A binder for this site has to cover a greasy stretch of helix while accommodating the charged and polar side chains around it. Burying nonpolar surface is generally favorable, but burying a polar group without a partner carries a cost. The target is an immunity protein from Pseudomonas, possibly a single domain of it, and the binder is an 87-residue minibinder. Every structure and every verdict on binding here comes from computation, not from experiment.

Target sequence: MSYLESVIINEPIADVLTAFIPRVPYQTIDYLYVQFKFEVIANGELIEVYKQLFKDGVFVKNEKGQPMKGPNWSVPDFVTLNKYRADTLDTPSNPV

Starting binder: MKKSSKKVSRKDLKIILKILEEIQKLGPIESMPEEKKEEAKKILSRMEGGKSALGFFYFTYIDYLESGVFTSEQLNLYIKKLKEYLK

Predicted complex (target, then binder):
Amino acid sequence: MSYLESVIINEPIADVLTAFIPRVPYQTIDYLYVQFKFEVIANGELIEVYKQLFKDGVFVKNEKGQPMKGPNWSVPDFVTLNKYRADTLDTPSNPV
Amino acid sequence: MKKSSKKVSRKDLKIILKILEEIQKLGPIESMPEEKKEEAKKILSRMEGGKSALGFFYFTYIDYLESGVFTSEQLNLYIKKLKEYLK
């Protein structure tokens, strides 16, 4: 099971979005859920959680309407605990 | 009867499926000429103003189409998964 598949299947939707956006476009995360956990898409959960993260100040939008880390952003536990990325530590990091 | 969370009903998912299949028939999305993109947007507009779930999918797919990140591979996978889910 790939790193991305494991994260999509096992982690809360909010943590996935928080860890990957803005470096990974929302459309890419949507596609990963279609591939690995379609019920999230079918139930409308992904976009609902994404909107809530803006309401919570985890994300804000810049002048171009692009998502950015907001004042209440914090690194999700699965990143901090290095659950899935021990063998890829020198690859792109999510916290930044 | 499946308990709906009021997010997306089975009826709404069937509407989405028909709309995506109509878009699929327009040809490859990644090379779609502007007149076909306009046609796809008209097809998608049938979800516009739909309560909650249909509105989510309308704006999502309009954004995907306009941004150029949407591919025929993604569309085909969504249709396949949606058919499996609705069986």

At the start, the binder's helix 4 lays L77, Y78, K81, L82 and Y85 along the target's Y31, V34, Q35 and F38. Helix 3 reaches the target's Q27 and D30 at one end of the site, and I47 and K51 at the other. Each mutant is built on the best design so far, called the baseline, and compared with it. All swaps are in the binder.

Does K81Y, in helix 4, represent an improvement in predicted binding?

Result: No, a regression. The lysine lies across the target's V34, Q35 and F38 and hydrogen-bonds to the backbone of Q35. With tyrosine there is no reliable pose, so no new contacts can be read. A rigid ring may be a poor substitute for a flexible chain with a polar tip.

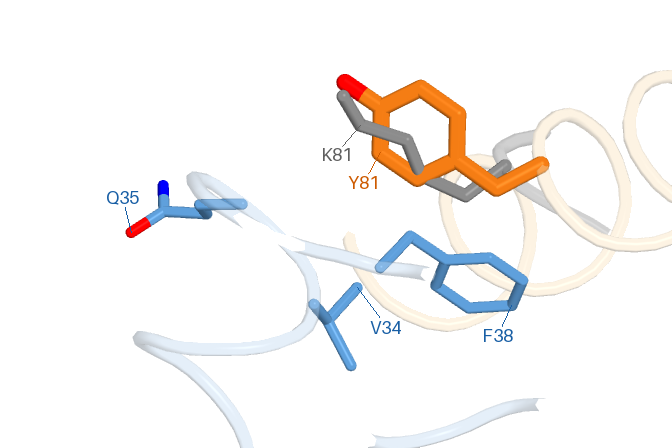
K81Y beside the target's V34, Q35 and F38, with the old side chain gray, the new one orange and target residues blue. Each close-up shows one of several predicted models, with close polar atoms joined by dashes; the text follows the consensus of the predictions, so the two can differ.

Would V8T, D63L, Y64H and K81W together help or hurt the modelled interaction?

Result: Hurt. Again the binder cannot be placed with confidence. The swaps alter a loop contact with the target's A42 and N43, along with the side chains that hydrogen-bond to Q27, D30 and Q35. Another ring at position 81 is a suspect, but the blame cannot be divided.

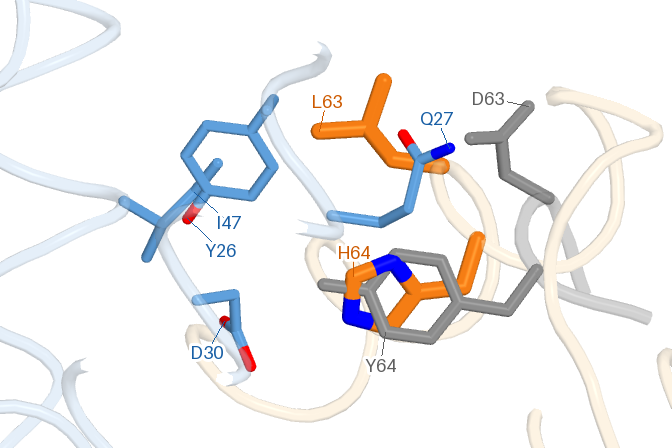
Y64H and D63L with the target's Y26, Q27, D30 and I47.

If we swap in Q74W, in helix 4, is the binder expected to hold on any differently?

Result: Not really; about the same as before. Tryptophan rests against the target's Y31, as glutamine did, while the binder's D63 loses its hydrogen bond to Q27. The extra bulk finds no new partner, and the starting design remains the baseline.

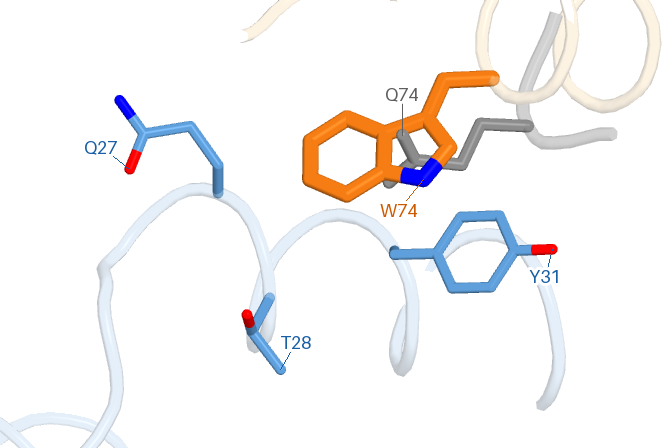
Q74W with the target's Q27, T28 and Y31.

With F56Y in helix 3 and Q74Y in helix 4, is the binder predicted to bind more tightly than the baseline?

Result: Yes, more tightly, and both swaps are kept. Y74 touches the target's D30, Y31 and V34 and hydrogen-bonds to D30. Y56 stays on the target's I47 but trades K51 for G44, while the binder's D63 and Y64 lose their contacts with Q27. Tyrosine plausibly suits position 74 because it offers a ring to the nonpolar surface and a hydroxyl to the carboxylate, though neither swap is tested alone.

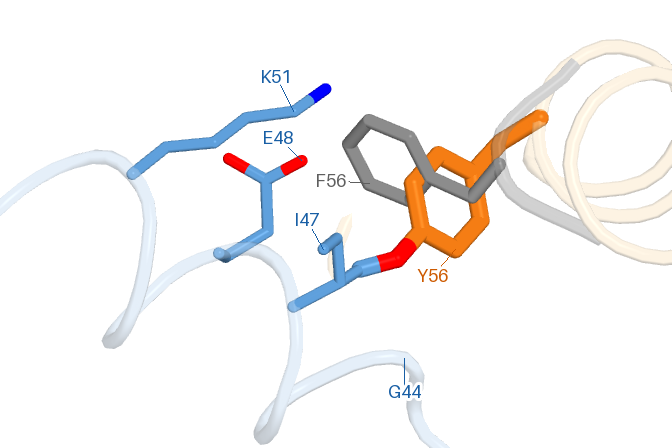
F56Y with the target's G44, I47, E48 and K51.

Would L77V, in helix 4, make a stronger or a weaker candidate in the model?

Result: Neither; it seems equivalent and is not adopted. Leucine spans the target's Y31, V34 and Q35, whereas the shorter valine reaches only Y31. The binder's Y64 regains Q27. Leucine's full reach appears to be dispensable.

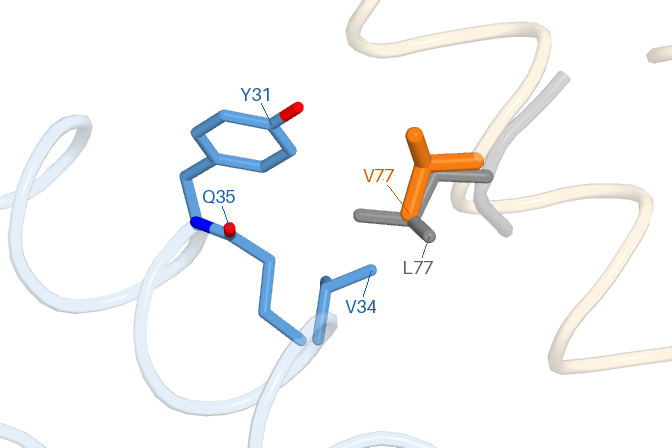
L77V with the target's Y31, V34 and Q35.

Do Y74N and Y85V, both in helix 4, represent a computed improvement?

Result: No, a regression. N74 keeps the target's Y31 but gives up D30 and V34, and V85 keeps F38 but gives up E39 and A42. The binder's E73 loses its hydrogen bond to Y31, and K81 lets go of Q35. Helix 3 recovers contacts with Q27 and K51, but these apparently cannot make up for removing the two rings.

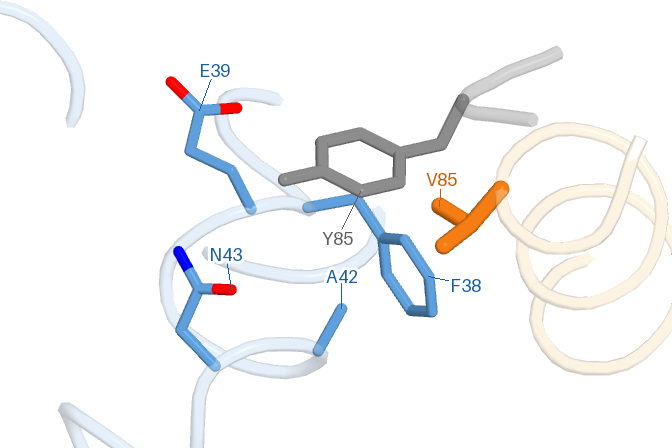
Y85V with the target's F38, E39, A42 and N43.

Would F59E, in helix 3, help or hurt the predicted interaction?

Result: Help, and it joins the baseline. The phenylalanine has no lasting contact with the target, but glutamate forms a salt bridge with the target's K51. The binder's Y56 also returns to K51, and Y64 to Q27. This swap is made alone, and the likely reason for the gain is that an idle nonpolar group becomes a charge facing its opposite.

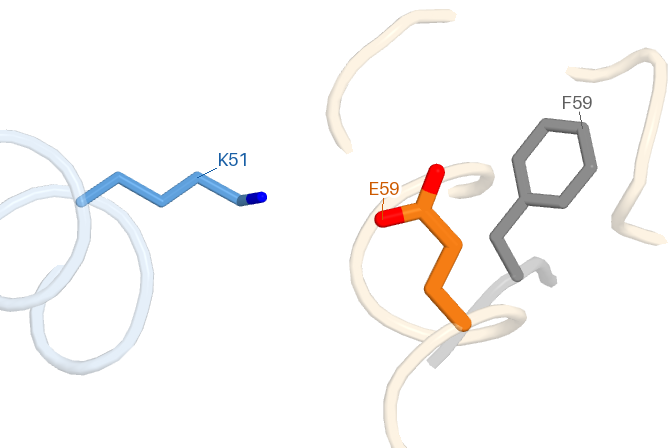
F59E with the target's K51.

If we swap in Y64N in helix 3 and V69A in the following loop, does the modelled hold change?

Result: Not really, so the baseline stands. Y64 lies against the target's Q27 and D30 and hydrogen-bonds to D30, whereas N64 only grazes Q27. Alanine at 69 still meets Q27, as valine did. This end of the site seems not to need large side chains.

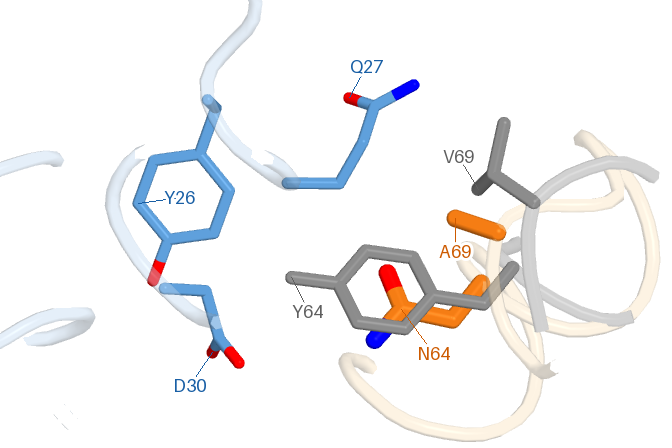
Y64N and V69A with the target's Y26, Q27 and D30.

With V8S, Y64W, V69I and Y85F, is binding expected to be tighter than the baseline's?

Result: No; it is predicted to be weaker. S8 gains hydrogen bonds to the target's A42 and N43, W64 extends to Y26, and I69 stays on Q27. However, W64 lacks tyrosine's hydrogen bond to D30, and F85 keeps its nonpolar contacts but loses the bond to N43. The binder's Y56 also leaves K51, and L77 leaves Q35. The missing tyrosine hydroxyls may matter, though no swap is isolated.

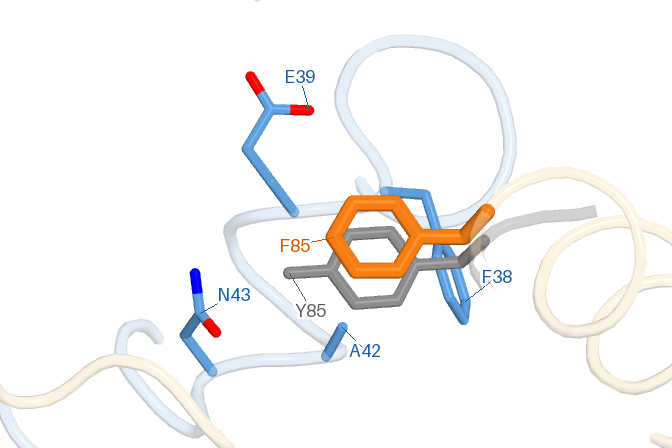
Y85F with the target's F38, E39, A42 and N43.

Would M47L, in helix 2, make a stronger or a weaker candidate, as computed?

Result: Weaker, it seems. Neither methionine nor leucine at this binder position makes steady contact with the target, so the contacts do not explain the drop.

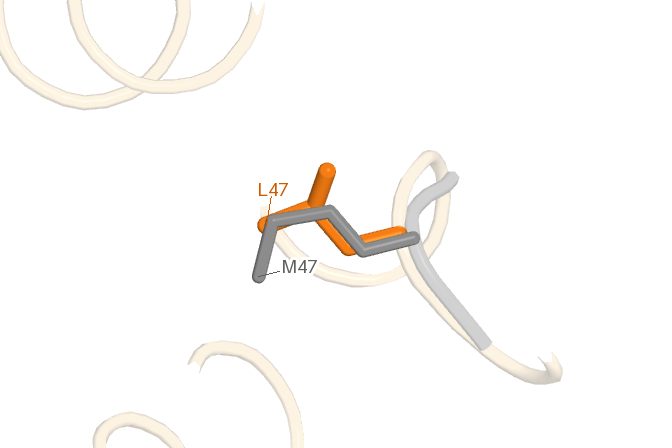
M47L, with no target residue close enough to be drawn.

Do F57T in helix 3 and L82Y in helix 4 improve predicted binding?

Result: No, a large regression. F57 touches the target's I41, and threonine loses that contact. Y82 meets F38 just as leucine did. The binder's Y78 gains a hydrogen bond to D30 while Y74 slips off V34, suggesting some rearrangement. Lost nonpolar support at 57, crowding at 82, or both could be responsible.

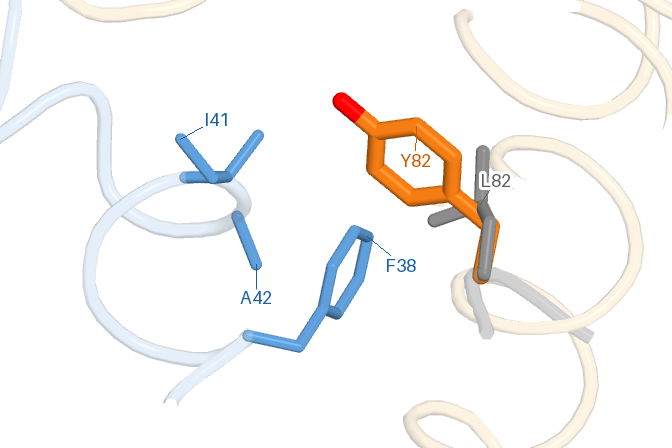
L82Y with the target's F38, I41 and A42.

Would M47L, Y64N, S67N and V69A together help or hurt in the model?

Result: Help, and all four are carried forward. N64 now hydrogen-bonds to the target's D30. N67, in helix 3, touches Q27 where serine had no steady contact, A69 stays on Q27, and the binder's D63 recovers its hydrogen bond to it. L47 remains away from the target.

On this same baseline, M47L alone was unfavorable and Y64N with V69A was neutral. S67N is the new ingredient, but it may work only in this company. Compact polar side chains plausibly fit well around the target's amide and carboxylate.

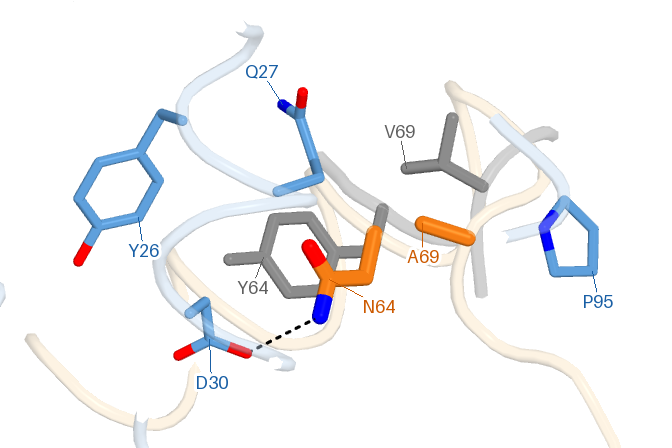
Y64N and V69A with the target's Y26, Q27, D30 and P95.

If we swap in Y56H and T60Y in helix 3, plus E73L and K81L in helix 4, does the predicted hold change?

Result: Yes, it loses hold by a wide margin, and no dependable pose emerges. The swaps remove the side chains that hydrogen-bond to the target's Y31 and Q35, shrink the ring on I47 and K51, and add bulk where T60 only brushed Y26, D30 and I47. Any of these could contribute.

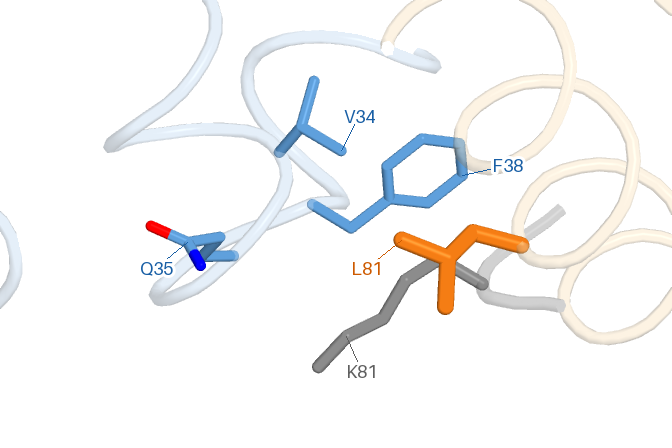
K81L with the target's V34, Q35 and F38.

With L77F, in helix 4, does the modelled binder bind more tightly than the baseline?

Result: No; predicted binding is far weaker. Phenylalanine keeps the target's Y31 and V34 but loses Q35. The binder's K81 picks up V34, but E73 loses Y31 altogether and D63 loses its bond to Q27. Since valine was tolerated here on an earlier baseline, the likely problem is a ring too bulky for the space, which disturbs its neighbors.

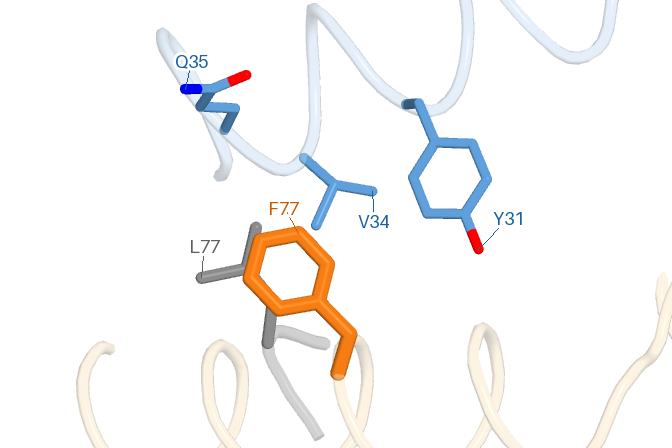
L77F with the target's Y31, V34 and Q35.

Would K2N, in the binder's N-terminal loop, make a stronger or a weaker predicted candidate?

Result: Neither; it seems equivalent, and the lysine stays. Neither side chain engages the target steadily, so removing this charge has little evident effect.

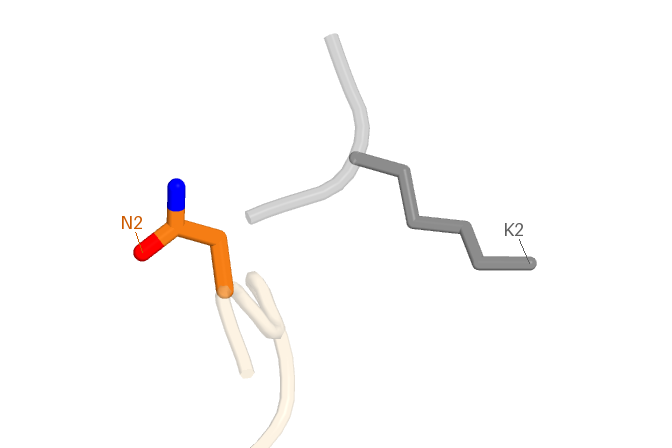
K2N, with the old binder laid onto the new pose and no target residue close enough to be drawn.

Do F57M, N64F, A69F and L77R represent an improvement in computed binding?

Result: No, a regression. M57 and the binder's A53 settle against the target's G44, and F69 stays on Q27. F64 spreads over Y26, Q27 and D30 but cannot keep asparagine's hydrogen bond to D30. R77 retains only Y31, and brings a charge close to a nonpolar patch. Valine was tolerated with the same reduced reach, so the charge or the lost bond may matter more, though the swaps cannot be separated.

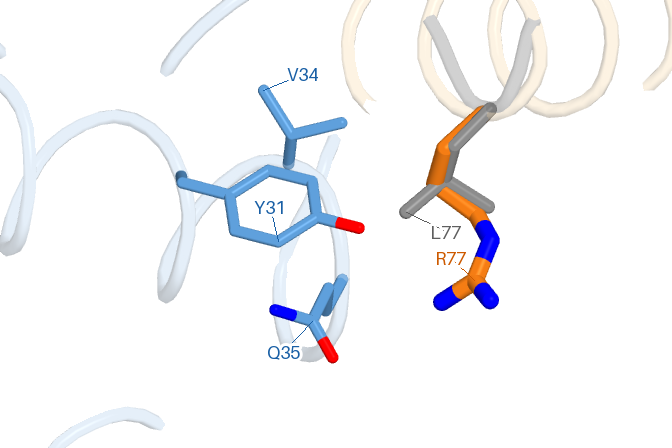
L77R with the target's Y31, V34 and Q35.

The best design overall carries M47L, F56Y, F59E, Y64N, S67N, V69A and Q74Y. It is predicted to bind far better than the start, and its modelled interface is a confident one.

Final binder: MKKSSKKVSRKDLKIILKILEEIQKLGPIESMPEEKKEEAKKILSRLEGGKSALGYFYETYIDNLENGAFTSEYLNLYIKKLKEYLK

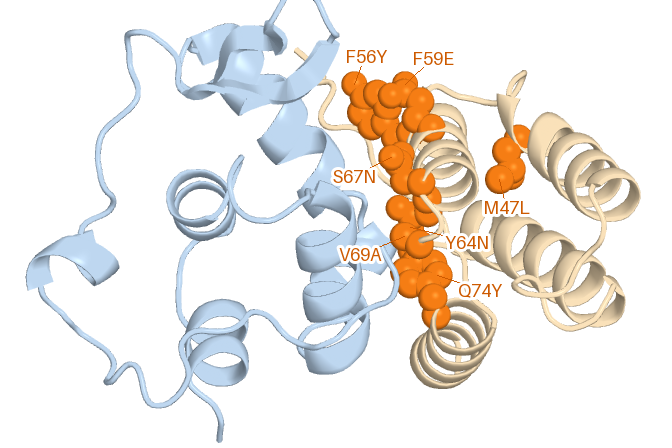
The whole final complex, with the target pale blue, the binder pale orange and the side chains that differ from the start as orange spheres.

The predictions favor a binder whose helix 4 covers the target's Y31, V34 and F38. That means a modest aliphatic side chain at 77, with Y78 and L82 beside it, and tyrosines at 74 and 85 that add hydrogen bonds to the target's D30 and N43. The binder's K81 and E73 supply bonds to the Q35 backbone and to Y31, and every mutant that replaced K81 lost its confident pose.

On helix 3, the predictions favor glutamate at 59 opposite the target's K51, the clearest single gain, with Y56 against I47 and K51. Around the target's Q27 and D30, they favor the compact set of D63, N64, N67 and A69 taken together. They argue against a ring at 77 or 81 and, less certainly because these swaps came in groups, against arginine at 77, the pairing of F57T with L82Y, and side chains at 64, 74 or 85 that give up the target's polar partners.